# Nanobody mutations against HopPmaJ(Pto)

The target is the bacterial type III effector HopPmaJ(Pto).

Target sequence: MHQEPFLQALRQAPEGQTFQATQAFIDTAFHYRPTRFSNGPLVNEAGKNEGSCKIFAMALLLGLSESECLQCFGDYYRIDVLDNPQAKDHANIRQFIKTGYAGLQFDEPALRLRNSPESR

Starting nanobody (VHH), numbered sequentially along the chain: EVQLVESGGGVVQPGGSLRLSCAASGFTSDILFMYWYRQAAGIERELIASITFFGAARYVDSVKGRFTISRDNSENTMYLQMNSLRAEDTGLYYCAASSERRLRPSAISYWGQGTLVTVSS

Here is the predicted structure of the unmutated complex.
Amino acid sequence: MHQEPFLQALRQAPEGQTFQATQAFIDTAFHYRPTRFSNGPLVNEAGKNEGSCKIFAMALLLGLSESECLQCFGDYYRIDVLDNPQAKDHANIRQFIKTGYAGLQFDEPALRLRNSPESR
Amino acid sequence: EVQLVESGGGVVQPGGSLRLSCAASGFTSDILFMYWYRQAAGIERELIASITFFGAARYVDSVKGRFTISRDNSENTMYLQMNSLRAEDTGLYYCAASSERRLRPSAISYWGQGTLVTVSS
């Protein structure tokens, strides 16, 4: 399992986590499939908001706290959302602050492990 | 094409312990989430615990501190250690699995046949 360095970095310095580093980790560790997902009342069609789709799916698998999940958005969360509470951008981040994991549902698996059992 | 088989159910007195197992076979690579559901007579199945391939465990409040879910990916087996059992824990315990997080039973990809747990004095 290759998640340990990612988790260690996130937990040791959460406010240093970047969106780009998170996306790179996800793309290295998983095969991504665009999928429709809901986030509270927000419905994201397959292929829309792919950064959110990837981060939310990864966070559920790794058991990140909701705070850790938000930090994986980097400056989209820490600057765009937190410094601008009345703005309407980054709707999925703003909604996740309200409903967390309880509001997330995926229609199909967004992430699958690389090196599937067919290689055995 | 995944098959789930539960074992370890039985009769126990209040305060006792049981350990349930769920062995998965078939094309198990798609099983990233595993669950224990419980069904008491006349009630719909309820989720009681879940665990991901990476060991992230979650519990409903009624079992927190008493039940521990774990999984051994090398053996494709999930466990539920149940301690401090109460009469209200009586029911059929189902193993379930999916490729994505599913909270509603109707969305679950794979079910076992269940193992009966009876807690009675």

All structures and outcomes here are computed predictions, not laboratory measurements.

## Trial 1: R101E

Owing to R101E, the complex is predicted to weaken relative to the starting design, which remains the parent. Binder Arg101, in CDR3, rests against target Leu60 and hydrogen-bonds to the backbone of target Tyr101 and Leu104. The glutamate variant cannot be placed reliably on the target. Its shorter, negatively charged side chain cannot donate hydrogen bonds to backbone carbonyls, which probably accounts for the loss.

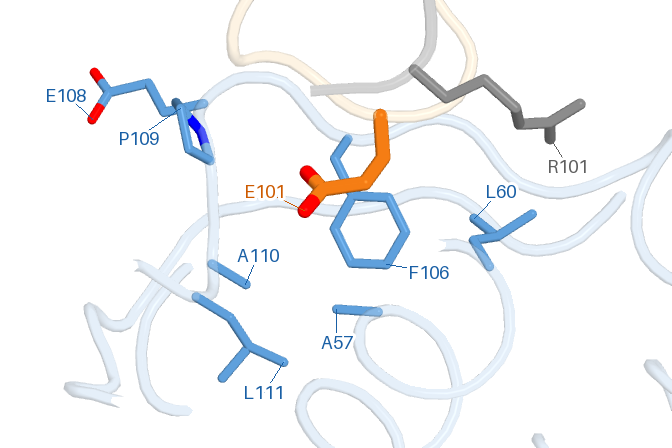
R101E, with the old side chain in gray, the new one in orange, and target residues including Leu60, Phe106 and Glu108 in blue. Throughout, dashed lines are the polar contacts of just the one model drawn; a bond that most other predictions lack is treated as absent in the text.

## Trial 2: S29F

Predicted binding by the S29F variant trails that of the parent. Binder Ser29, in CDR1, has no consistent contact with the target, and with phenylalanine the binding arrangement becomes uncertain. No lost contact explains this, though the loop may accommodate a large ring poorly. Ser29 stays.

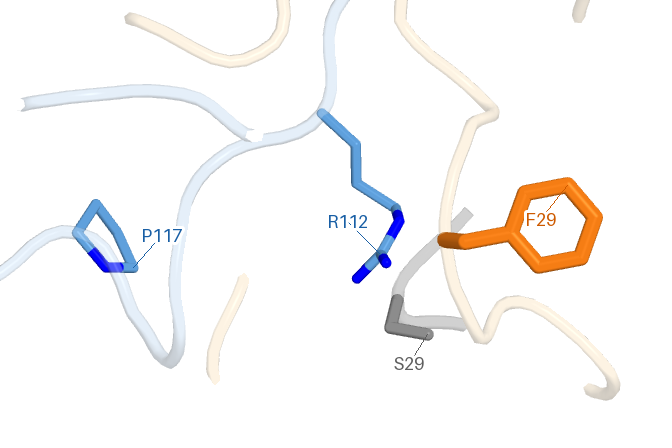
S29F, shown with target Arg112 and Pro117.

## Trial 3: E100Y

E100Y weakens the computed affinity for the target and is dropped. In the parent, CDR3 residue Glu100 lies against target Phe106, Glu108 and Pro109, while the tyrosine variant has no dependable placement. Glutamate may fit this spot through its flexible methylene chain, which a broad, rigid ring would struggle to imitate.

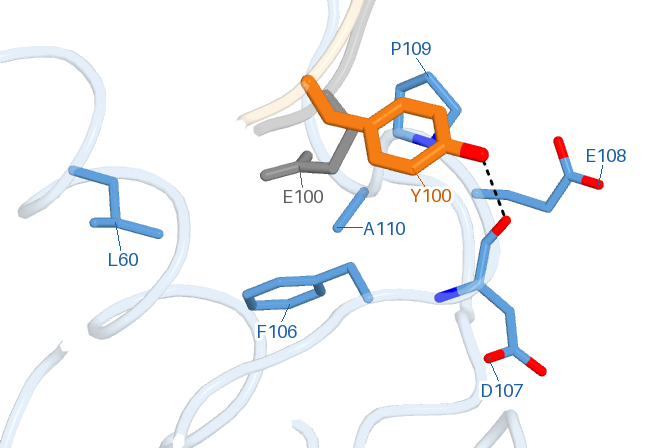
E100Y among target residues including Phe106, Glu108 and Pro109.

## Trial 4: F53W

The F53W variant's modelled grip on the target is much looser than the parent's. Binder Phe53, in CDR2, makes a hydrophobic contact with target Leu113. With tryptophan, the nanobody's position is unresolved. Both side chains are aromatic, so the greater bulk of the indole is the likelier problem. The parent is unchanged.

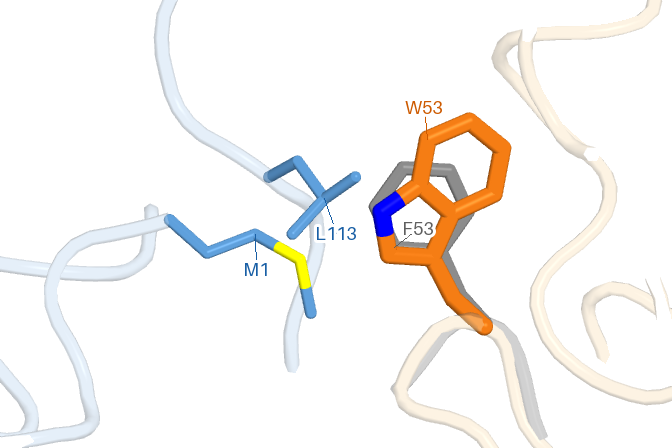
F53W superimposed on the parent's pose, with target Met1 and Leu113.

## Trial 5: R101T

Should the binder carry R101T, its affinity is expected to fall, so Arg101 is kept. Arginine reaches target Leu60 and the backbone of target Tyr101 and Leu104, whereas the threonine variant yields no trustworthy contacts. Threonine is neutral, which suggests that glutamate's negative charge is not the whole explanation for trial 1. Arginine's length and donor groups probably matter too.

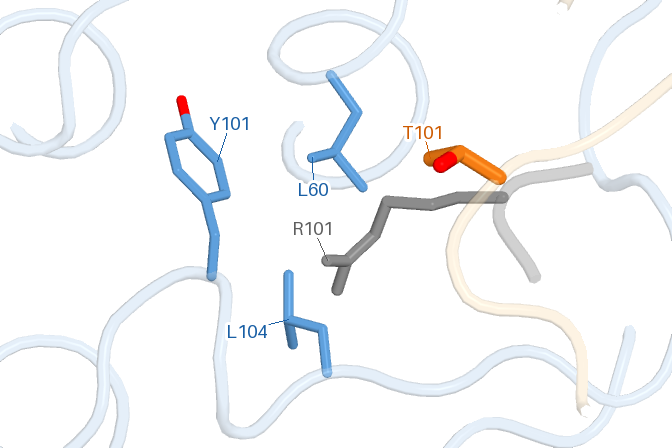
R101T beside target Leu60, Tyr101 and Leu104.

## Trial 6: R102Y

Introduced into this binder, R102Y is a setback for predicted binding and is discarded. CDR3 residue Arg102 hydrogen-bonds to the backbone of target Phe106 and Asp107, where a strand gives way to a loop. The tyrosine variant has no clear binding mode. A single hydroxyl is presumably a poor substitute for the several donors of a guanidinium group.

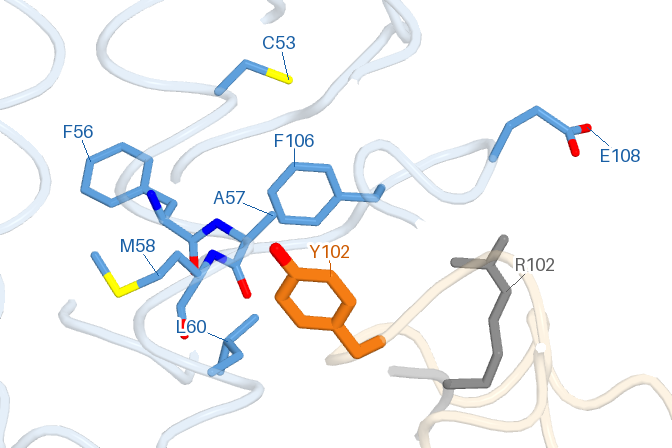
R102Y overlaid on the parent's pose, with target residues including Leu60, Phe106 and Glu108.

## Trial 7: F54H

With F54H, the modelled complex weakens sharply. Binder Phe54, in CDR2, nestles among target Met1, Gln3, Phe30, Leu61, Leu62 and Leu113, a largely hydrophobic patch. Where the histidine variant sits is uncertain. Its smaller, more polar ring probably fills the patch less well and is more costly to take out of water. Phe54 stays.

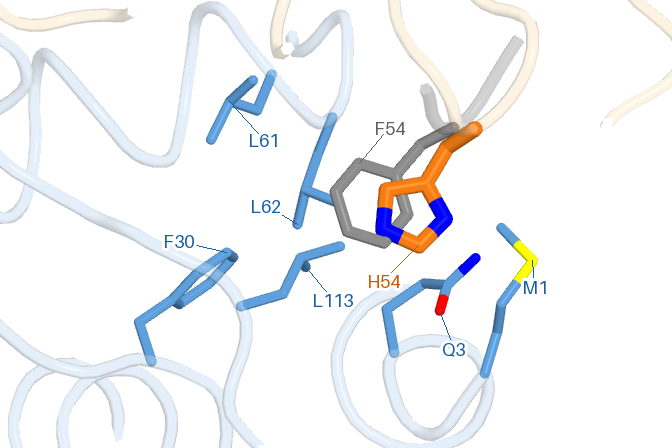
F54H laid onto the parent's pose, with target Met1, Gln3, Phe30, Leu61, Leu62 and Leu113.

## Trial 8: F54W

Computed binding by the F54W variant falls far behind that of the parent, which again stands. Phenylalanine's fit against target Phe30 and the neighboring leucines gives way to a poorly defined complex. Since both a larger ring and a smaller, polar one fare badly, the patch seems to select for size and hydrophobicity together.

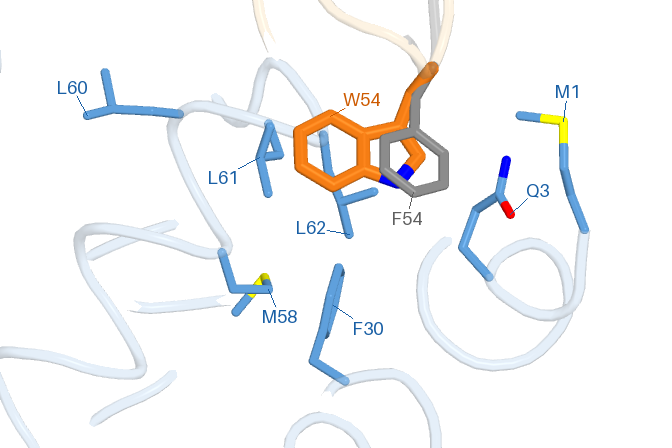
F54W superimposed on the parent's pose, with target residues including Phe30, Leu61 and Leu62.

## Trial 9: F53I

F53I improves the predicted affinity, and this variant becomes the parent. Binder Ile53 leans on target Leu113 just as phenylalanine does, so the contacts alone do not explain the gain. Taken with F53W, however, the outcome suggests a size preference: a compact, branched side chain may sit against this leucine more comfortably than either ring.

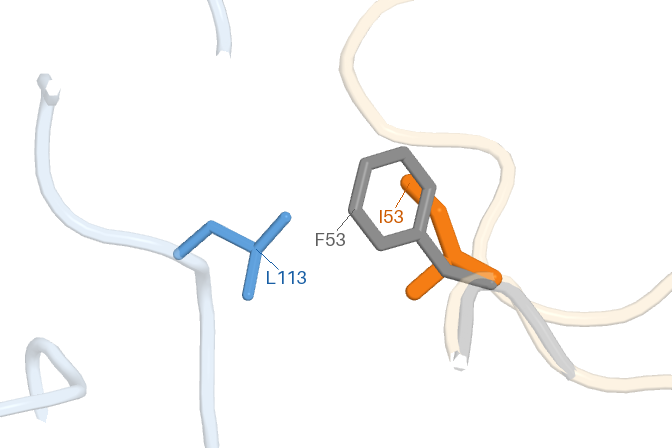
F53I next to target Leu113.

## Trial 10: R102S

The R102S variant is predicted to hold the target far more loosely than the new parent does, and it is set aside. Binder Arg102 bonds to the backbone of target Phe106 and Asp107, but Ser102 makes no lasting contact. Serine can form hydrogen bonds, yet it appears too short to span this gap.

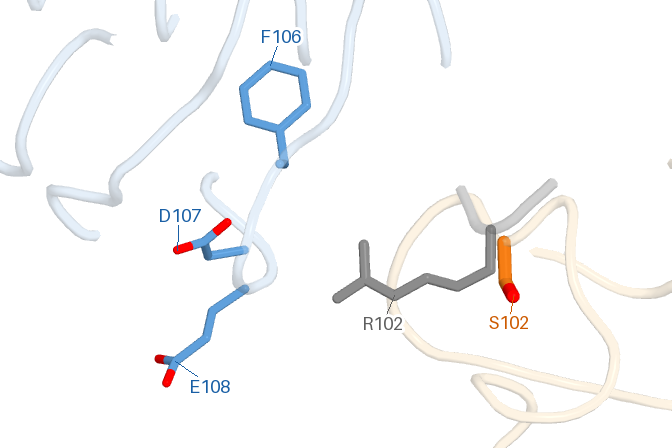
R102S with target Phe106, Asp107 and Glu108.

## Trial 11: R101F

If the binder carries R101F, its expected affinity drops. Binder Phe101 preserves the contact with target Leu60 but loses the hydrogen bonds to the backbone of target Tyr101 and Leu104. Hydrophobic contact thus seems to be only part of arginine's contribution, in line with the glutamate and threonine variants. Arg101 is retained.

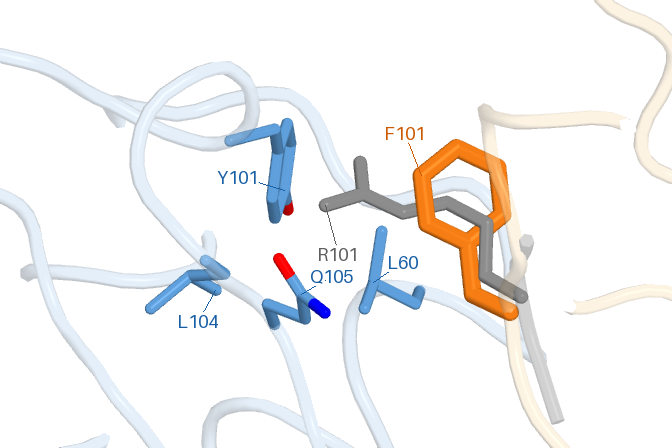
R101F near target Leu60, Tyr101, Leu104 and Gln105.

## Trial 12: T52L

In this binder, T52L is a large setback for computed binding and is not kept. CDR2 residue Thr52 both touches target Leu61 and hydrogen-bonds to its backbone. The leucine variant settles into no reliable position. Leucine removes the hydroxyl and adds bulk, and either change could be responsible.

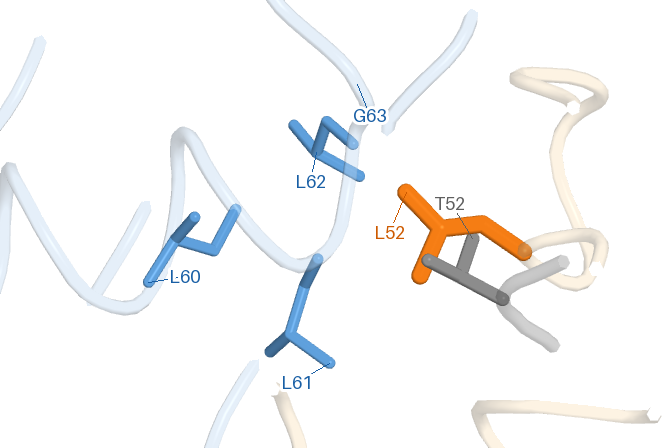
T52L alongside target Leu60, Leu61, Leu62 and Gly63.

## Trial 13: A107D

Owing to A107D, the complex is predicted to strengthen, and the mutation joins F53I in the parent. Neither alanine nor aspartate at this CDR3 position of the binder keeps up a contact with the target, so the contacts leave the gain unexplained. An indirect effect on loop shape or overall charge is possible.

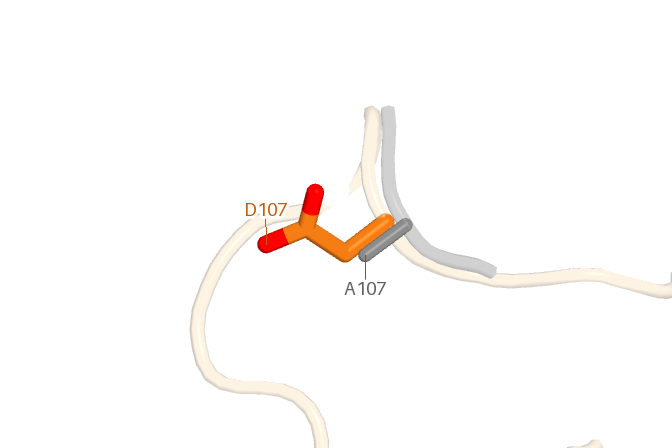
A107D, with no target residue near enough to be drawn.

## Trial 14: S29F

On the updated parent, modelled binding by the S29F variant lags far behind. Binder Ser29 now grazes target Ser116, while phenylalanine once more leaves the complex ill-defined. So faint a contact hardly explains the drop, but the repeated result suggests that a bulky ring is unwelcome here. Serine stays.

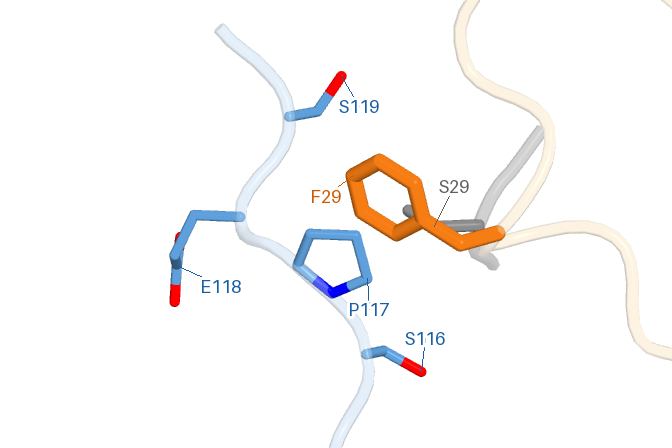
S29F overlaid on the parent's pose, with target Ser116, Pro117, Glu118 and Ser119.

## Trial 15: R102S

R102S greatly weakens predicted affinity in this parent as well, and is again dropped. Binder Arg102's hydrogen bonds to the backbone of target Phe106 and Asp107 disappear, and serine finds no stable partner on the target. Whatever A107D contributes, it apparently does not make this arginine dispensable.

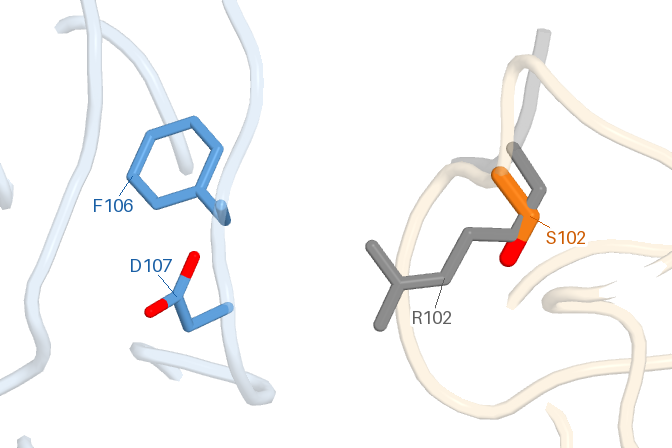
R102S shown with target Phe106 and Asp107.

## Trial 16: L32V

Introduced into the parent, L32V is a setback for predicted binding and is not carried forward. CDR1 residue Leu32 sits against target Leu61, which the shorter valine only brushes. Elsewhere, binder Arg58 gains a hydrogen bond to the backbone of target Leu64, and binder Leu103 meets target Gln105. These additions seem not to make up for the poorer coverage of target Leu61.

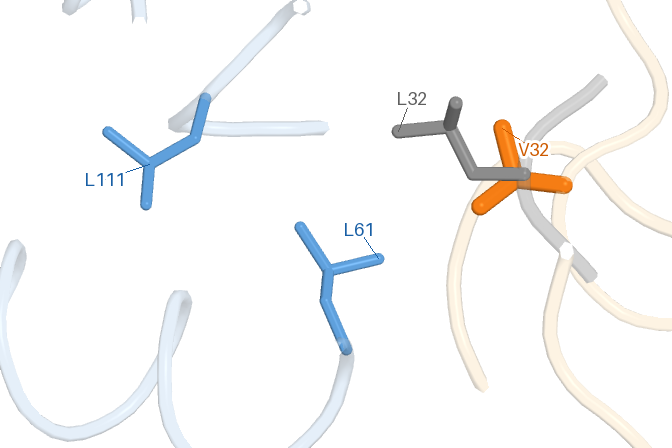
L32V with target Leu61 and Leu111.

## The final design

The best design carries F53I and A107D. Its predicted binding is far better than that of the starting nanobody, and its interface is modelled with moderate confidence.

Final sequence: EVQLVESGGGVVQPGGSLRLSCAASGFTSDILFMYWYRQAAGIERELIASITIFGAARYVDSVKGRFTISRDNSENTMYLQMNSLRAEDTGLYYCAASSERRLRPSDISYWGQGTLVTVSS

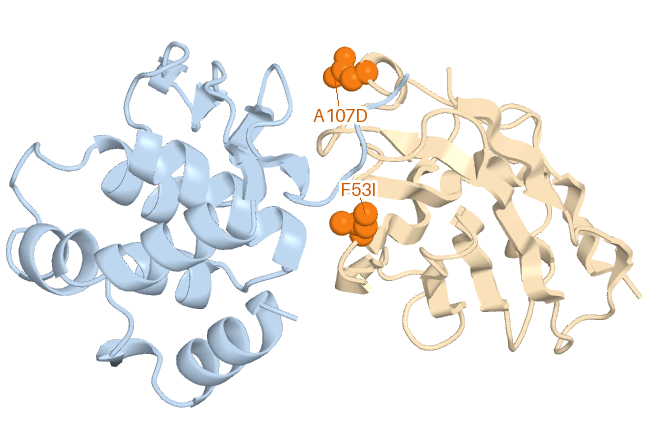
The whole final complex, with the target in pale blue, the binder in pale orange, and the F53I and A107D side chains as orange spheres.

## What this target wants from a binder

The predictions favor well-fitted hydrophobic side chains over target Phe30, Leu61, Leu62 and Leu113. On the binder, that means phenylalanine at 54, the compact isoleucine at 53, and leucine's reach at 32. Binder Phe33 also covers target Leu61, as does the small, polar Thr52, which adds a hydrogen bond to its backbone.

They also favor long hydrogen-bond donors in CDR3: Arg101 for the backbone of target Tyr101 and Leu104, and Arg102 for that of target Phe106 and Asp107. Beside them, binder Glu100 and Ser99 lie against target Pro109, although Ser99, like Phe33, is untested. Aspartate is preferred to alanine at binder position 107, despite making no consistent contact.

The changes to avoid, by these predictions, are replacing either arginine, adding bulk at binder positions 29, 52, 53, 54 or 100, putting a polar ring at 54, and shortening Leu32.